Designing a minibinder against a Nitrospiraceae phosphoesterase

Our target was a phosphoesterase from Nitrospiraceae, or possibly one domain of it: MLIGIMSDTHDHLDNMRKACALFAAQNVQHILHAGDFASPFTYRVLKDFQGGFTAIFGNNDGDRVLIKQMYGDSVHAQPYAFTLGDRRIVMMHEHHVVDALAASGMYDLVVYGHTHEAVIKRVGGTLVVNPGEVCGWLHGKPSVALVDLATMQAEIKPIV

The starting minibinder was: NRKEEDLDWFYEFFKKFAVQNPRNWRELRKHLRRMLRYYGVEDVEEVLEALEREVDEEIRRRQ

A model of the two together, with the target as the first chain:
Amino acid sequence: MLIGIMSDTHDHLDNMRKACALFAAQNVQHILHAGDFASPFTYRVLKDFQGGFTAIFGNNDGDRVLIKQMYGDSVHAQPYAFTLGDRRIVMMHEHHVVDALAASGMYDLVVYGHTHEAVIKRVGGTLVVNPGEVCGWLHGKPSVALVDLATMQAEIKPIV
Amino acid sequence: NRKEEDLDWFYEFFKKFAVQNPRNWRELRKHLRRMLRYYGVEDVEEVLEALEREVDEEIRRRQ
Repeated sequence: MLIGIMSDTHDHLDNMRKACALFAAQNVQHILHAGDFASPFTYRVLKDFQGGFTAIFGNNDGDRVLIKQMYGDSVHAQPYAFTLGDRRIVMMHEHHVVDALAASGMYDLVVYGHTHEAVIKRVGGTLVVNPGEVCGWLHGKPSVALVDLATMQAEIKPIV
Repeated sequence: NRKEEDLDWFYEFFKKFAVQNPRNWRELRKHLRRMLRYYGVEDVEEVLEALEREVDEEIRRRQ
């Protein structure tokens, strides 16, 4: 199962469209969103994705009631642990406890956001991914990540 | 064009939500203002006021 990971979209609908087009071209079956949407207006773009969708709230998601109404059971409070493609996954927007989560031995994949910096690293048997920022406003390098849950290989993809 | 289509969608979404939630749309208004500014809409406050009048009018019709 190939998954697409995005974070820190901050209402940048044009870059979100580009990210979704990249995911569709790669036959991504499930999107993970690691938080900071930042509003229910993002649903304009994400409503058309035909695969699975799982998300968490970030620190800048101030309209959580409306986001919950639009995205339903797909959006959760951080941290959120779940199973997908036989992999144990935890999503945590803020970075402070990510290394502890990865070192715990409880997860195959730790996904985070917040820092806007793309990261792929391994801590023991755990893959750690920050997809970077979709919005591109903080560092000027908009990106997403692809992860193959069968092989646990990850790749950062620039949004161009 | 896509900019106009996005704006139309934002206006309809805002109006639908505000009519259904007349006491709880303040945060959505803030997000809409930011989106309108990003899209380069002139007279953003005038647009917001007109949308709010439409919302008030529709709420009254449903009473």

Every structure and outcome here came from computing and comparing predictions, and none was measured.

1. The first step made E5D and F10Y in the binder's first helix and H31Q in its second. E5 had grazed target R44, F10 had rested on target L13 and F41, and H31 on target S39 and F41. The prediction was a far worse binder. No reliable pose emerged to show which mutation mattered, and the starting design remained the parent, the best design so far.

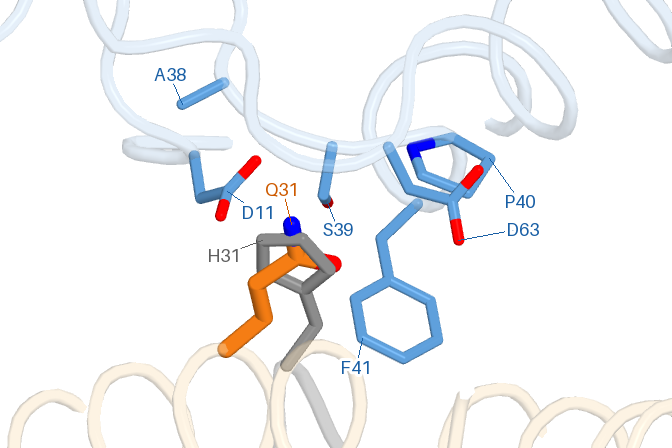
Binder H31Q near target S39 and F41, with the old side chain gray, the new one orange and target residues blue. Throughout, dashed lines are the polar contacts of just the one model drawn; some don't hold up in repeat predictions, and the text doesn't count them.

2. Next came F17Y, L28Q and R34M. On the first helix, F17 had touched target L66 and Q69; on the second, L28 had touched target F41 and L66, and R34 had formed a salt bridge with target D11. These mutations probably left the binder holding far less tightly, so the parent stayed. The variant could not be placed with confidence, perhaps because it gave up both a nonpolar contact and a charge pair.

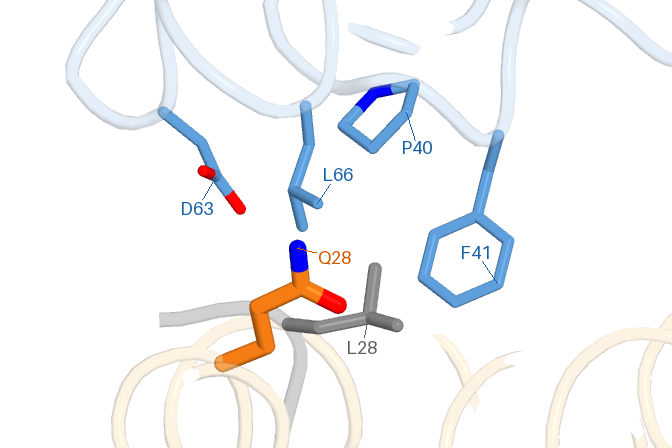
Binder L28Q near target F41 and L66, with the variant laid onto the parent's pose.

3. R2Q and F10M changed the first helix. R2 had lain against target R17, positive beside positive, while F10 had covered target L13 and F41. With these mutations, predicted affinity increased, and the variant became the parent. Q2 still touched target R17, and M10 kept only target F41. Relief of charge repulsion was a plausible reason, though neither mutation was tested alone.

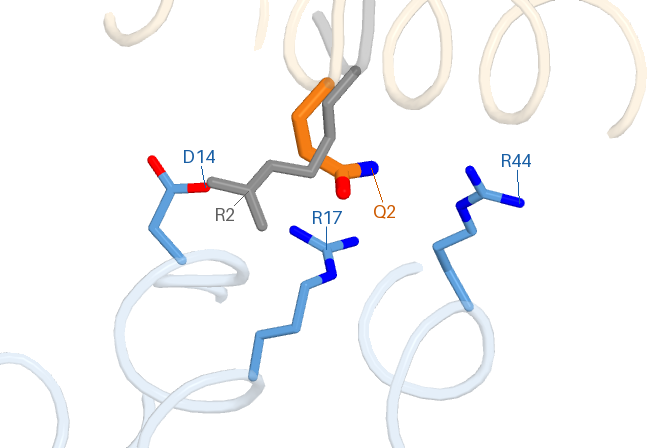
Binder R2Q beside target D14, R17 and R44.

4. This step combined F17L, L28Q and H31T. Binder F17 had touched target L66, L28 had met target P40, F41 and L66, and H31 had met target S39 and F41. The affinity forecast was a steep decline from the parent, which was kept. There was no dependable pose. As in step 2, a polar glutamine at position 28 may have suited its nonpolar surroundings poorly.

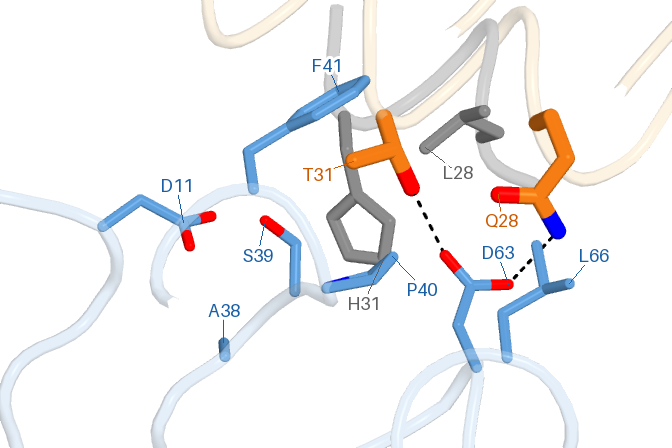
Binder H31T and L28Q near target S39, P40, F41 and L66.

5. Then came W9G, H31E and Y38Q. W9, on the first helix, had leaned on target F41 and R44, and H31 on target S39 and F41. Y38, on the second, had touched target W137 and hydrogen-bonded to target H12. The computed result was a much worse binder, and it was dropped. Its placement was uncertain, but glycine removed a large ring and could have loosened the helix.

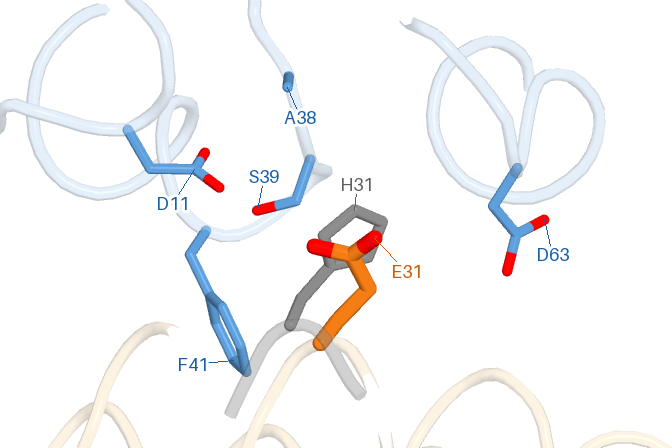
Binder H31E near target D11, S39, F41 and D63, with the variant overlaid on the parent's pose.

6. M10G, F13L and F17E all fell in the first helix. M10 had contacted target F41, F13 target P40, F41 and M70, and F17 target L66. The variant was expected to bind far less tightly, and the parent stood. No convincing pose was found. Stripping so much nonpolar surface from one helical face was a likely cause.

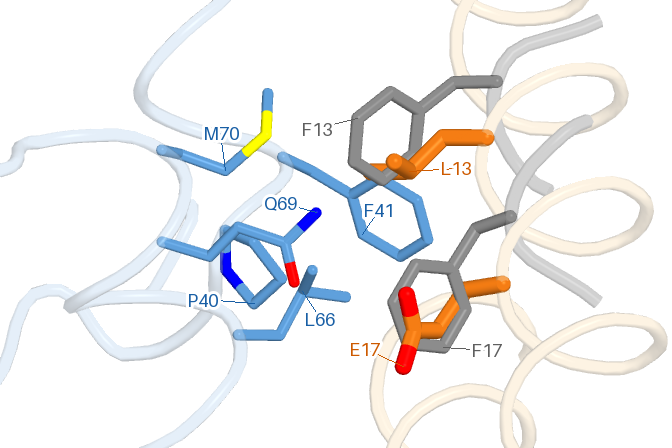
Binder F13L and F17E facing target P40, F41, L66 and M70.

7. The second helix received E27T, H31Q and Y38M. E27 had sat against target D63, H31 against target S39 and F41, and Y38 against target W137, with a hydrogen bond to target H12. Given these mutations, modelled affinity rose, and all three were carried forward. The new residues kept the packing partners but lost the hydrogen bond. Removing a negative charge beside target D63 may have helped. H31Q had also appeared in step 1, so that loss had not ruled it out.

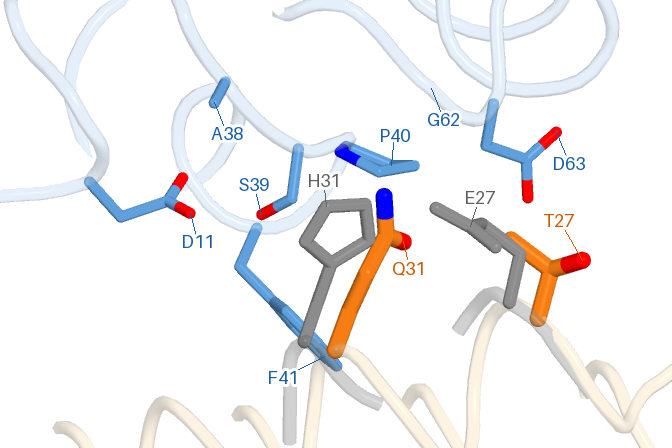
Binder H31Q and E27T beside target S39, F41 and D63.

8. F13Q and F17L in the first helix came with N24H in the following loop. F13 had touched target P40, F41, L66 and M70, F17 had touched target L66, and N24 had lacked a steady partner. The affinity forecast was an improvement, making this the new parent. Q13 kept only target M70, while L17 reached target P40, L66, Q69 and M70. H24 hydrogen-bonded to target D63 and also lay against V65 and L66. Elsewhere, binder E5 gained a salt bridge to target R44, W9 reached target M70, and Q20 hydrogen-bonded to target Q69. Smaller side chains may have let the helix settle while the loop added an anchor.

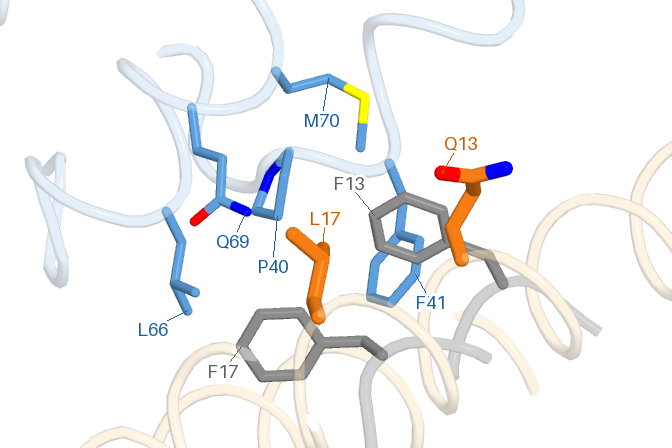
Binder F17L and F13Q near target P40, F41, L66, Q69 and M70.

9. The next mutations were F14I, Q20H and M35R. On the first helix, F14 had touched target F41 and Q20 had bonded to target Q69; on the second, M35 had met target D11, L13 and F41. Out came a far worse predicted binder, which was set aside. I14 still touched target F41, but H20 only brushed target Q69, and R35 formed a salt bridge with target D11 while losing L13. The new charge pair apparently could not repay the lost packing and hydrogen bond.

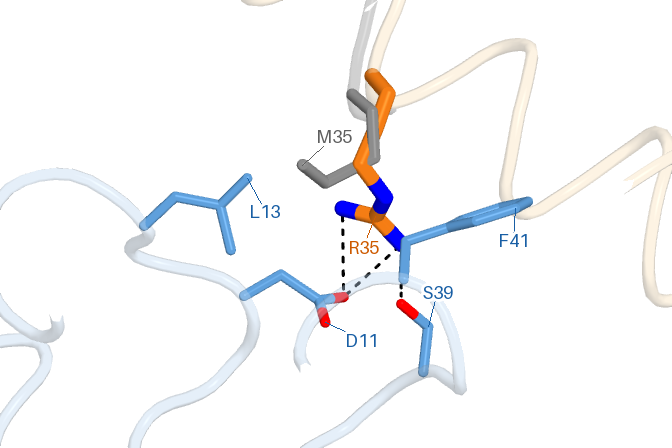
Binder M35R among target D11, L13, S39 and F41.

10. F14Y, L17F and L28W each enlarged a side chain. F14 had rested on target F41, L17 on target P40, L66, Q69 and M70, and L28 on target F41 and L66. Binding was predicted to be much looser, so the parent remained. W28 added target P40, but Y14 lost steady contact and F17 kept only target M70. Binder Q20 and N21 lost their hydrogen bonds to target Q69, suggesting that extra bulk displaced the end of the first helix.

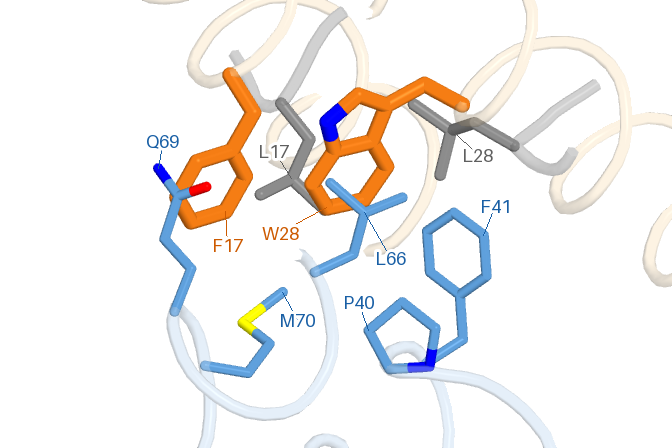
Binder L28W and L17F near target P40, F41, L66 and M70.

11. L32F and R34M followed on the second helix. L32 had touched target F41, while R34 had paired with target D11 and hydrogen-bonded to the backbone of target H10. With this pair, computed affinity decreased, and neither was kept. F32 still met target F41, although binder Q31 no longer did, and M34 had no lasting partner. Losing the arginine's polar bonds seemed the simplest explanation.

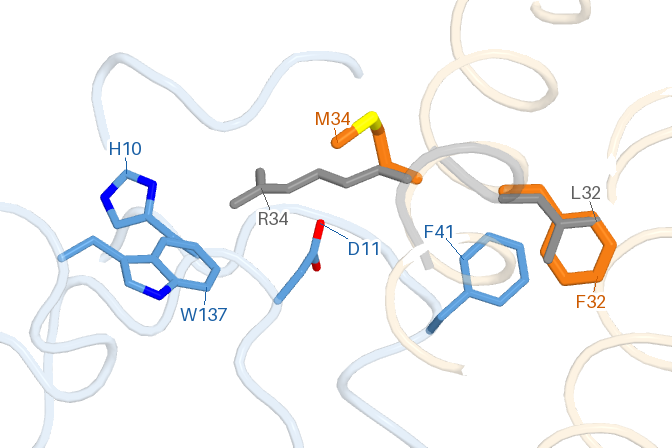
Binder R34M and L32F near target H10, D11, F41 and W137.

12. This step paired L17F with R34G. L17 had spanned target P40, L66, Q69 and M70, and R34 had held target H10 and D11. The predicted affinity showed a large decline from the parent, which stayed. F17 retained target L66 and M70, G34 made no steady contact, and binder Q20 again lost its bond to target Q69. Both helices had probably given up an anchor.

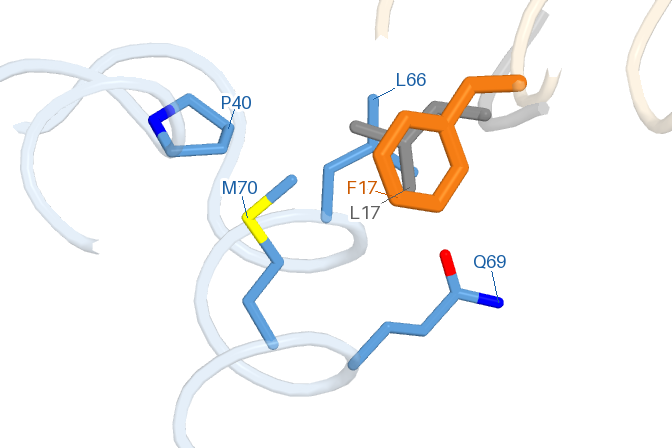
Binder L17F beside target P40, L66, Q69 and M70.

13. L28W, Q31V and M35Y ran along the second helix. All three old residues had touched target F41; L28 had also met target L66, Q31 target S39, and M35 target D11 and L13. The modelled outcome was a far poorer binder, and it went no further. W28 kept only target L66, V31 moved to target D63 and L66, and Y35 met target D11, S39 and F41. The helix seemed to have shifted, losing part of its grip on target F41.

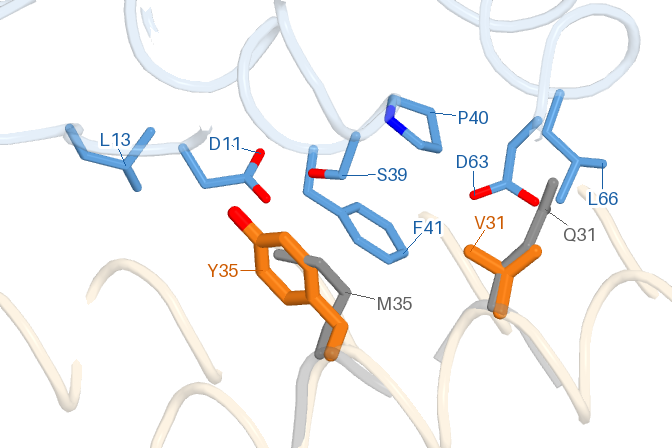
Binder M35Y and Q31V near target D11, S39, F41 and D63, with the parent laid onto the new pose.

14. M35F came with E49D and V55A. M35 had lain on target D11, L13 and F41, whereas E49 and V55, on the third helix, had made no regular target contact. The variant was predicted to bind more tightly and became the parent. F35 kept the same partners, D49 and A55 gained none, and binder M38 lost target W137. A rigid ring may have fitted against target L13 and F41 better, although the other mutations could have acted indirectly.

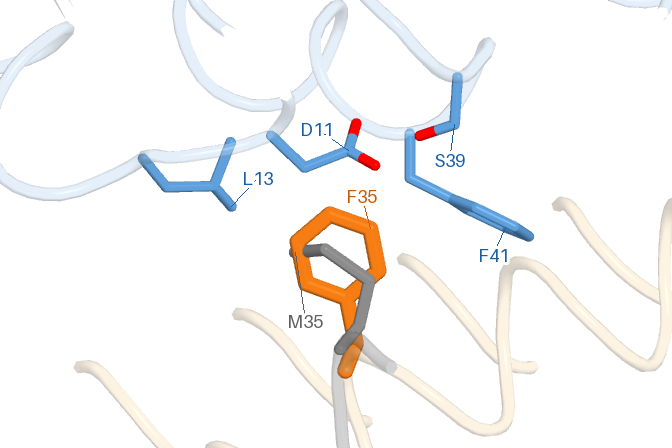
Binder M35F among target D11, L13, S39 and F41.

15. Next were D6Y, L28M and R34Y. D6, on the first helix, had formed salt bridges with target R17 and R44. L28 had touched target F41 and L66, and R34 had engaged target H10, D11 and W137. Under these mutations, expected affinity fell sharply, leaving the parent in place. No trustworthy pose resulted, plausibly because neutral tyrosines could not replace the salt bridges.

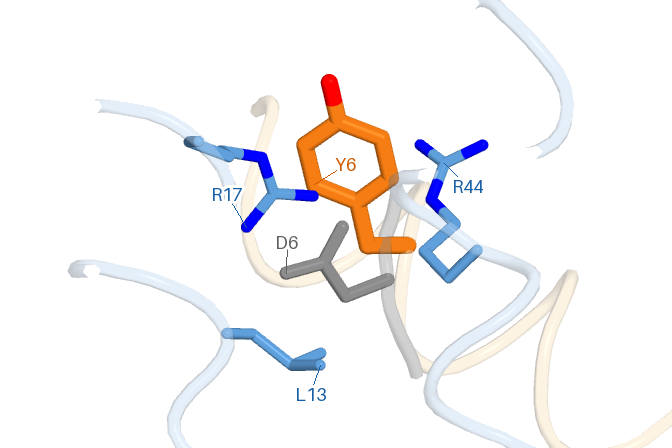
Binder D6Y near target L13, R17 and R44, with the variant superimposed on the parent's pose.

16. L17W, L28F and L32F exchanged leucines for aromatics. L17 had contacted target P40, Q69 and M70, L28 target F41 and L66, and L32 target F41. The affinity forecast was a marked decline, and the parent was retained. W17 reached target P40, F41, L66 and M70, and F32 kept its partner. However, binder F28 and F14 lost target F41, and E5 lost its salt bridge. The larger rings may have crowded their neighbours out of position.

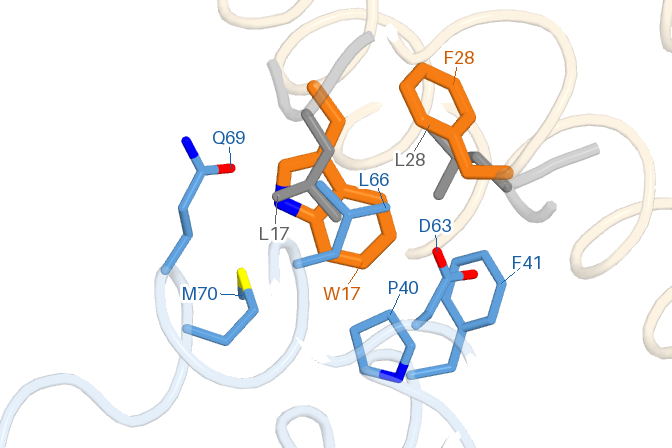
Binder L17W and L28F near target P40, F41, L66 and M70.

17. M10K and Q13R put positive charges on the first helix, where M10 had touched target F41 and Q13 target M70. The prediction was a much weaker binder, and both were discarded. The pose was unresolved, but burying charges against these nonpolar residues would likely have been costly.

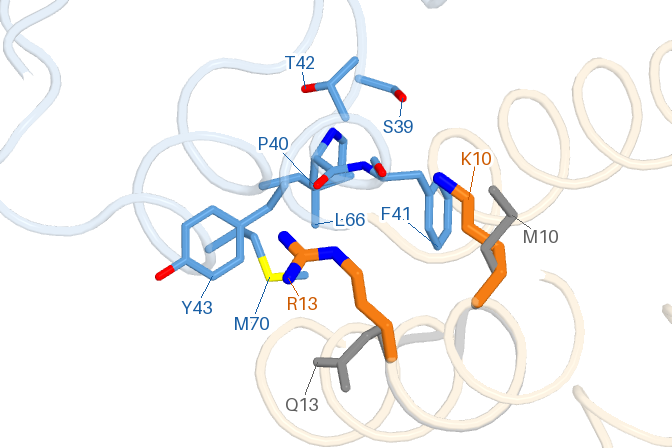
Binder M10K and Q13R near target F41, Y43 and M70, with the variant placed on the parent's pose.

18. T27S and F35Y changed the second helix, where T27 had touched target D63 and L66, and F35 target D11, L13 and F41. The variant was expected to bind about as tightly, so the parent stayed. S27 hydrogen-bonded to target D63, and Y35 kept its packing while bonding to target D11 and S39. Those gains may have been offset by the cost of shedding water, or by S27 losing target L66 and binder Q31 losing target F41.

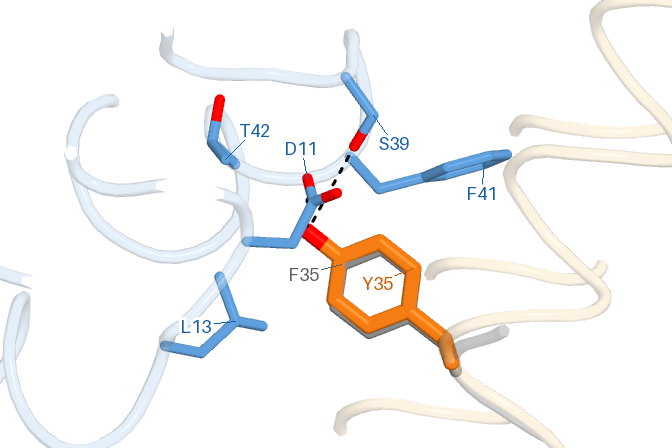
Binder F35Y among target D11, L13, S39 and F41.

19. L32V and R34E altered the same helix. L32 had rested on target F41, and R34 had bonded to target H10 and D11 while touching W137. With these mutations, predicted affinity dropped steeply, and the parent stood. V32 still reached target F41, but E34 found no steady partner. Reversing the charge probably turned attraction to target D11 into repulsion.

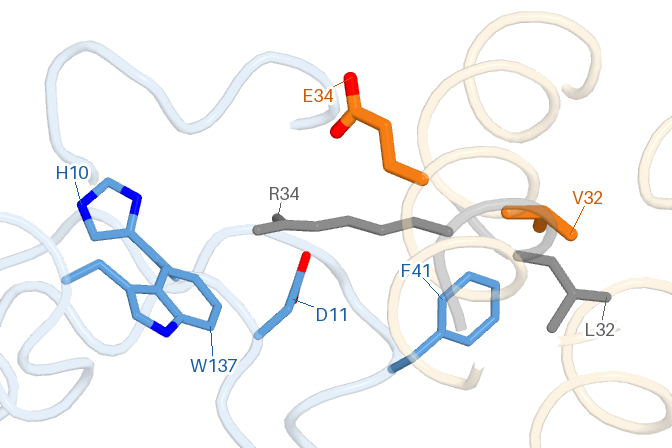
Binder R34E and L32V near target H10, D11, F41 and W137.

The best design came from step 14 and was predicted to bind far better than the start. It carried R2Q, F10M, F13Q, F17L, N24H, E27T, H31Q, M35F, Y38M, E49D and V55A.

Its sequence was: NQKEEDLDWMYEQFKKLAVQNPRHWRTLRKQLRRFLRMYGVEDVEEVLDALEREADEEIRRRQ

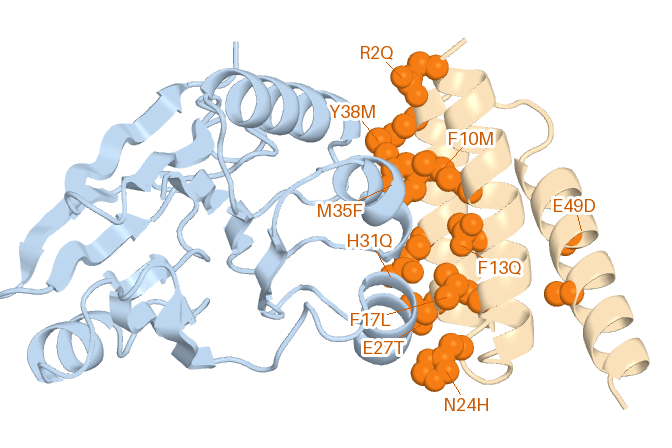
The whole final complex, with the target pale blue, the binder pale orange and side chains that differ from the start as orange spheres.

So what did this target want? The predictions favored largely nonpolar packing around target F41, supplied by binder W9, M10, F14, L28, L32 and F35, with neutral Q31 alongside. They favored leucine at binder position 17, against target P40, Q69 and M70. Around that centre, they favored matched charges: binder E5 and D6 facing target R44, D6 also facing target R17, and R34 facing target D11. Polar side chains completed the rim, with binder Q2 beside target R17, Q20 bonded to target Q69, and H24 and T27 beside target D63.

The predictions disfavored variants that removed binder R34, replaced L28, put larger rings in place of L17, or brought glycine or charge into the nonpolar centre. Because mutations always came in groups, these preferences were firmer for the combinations than for any single residue.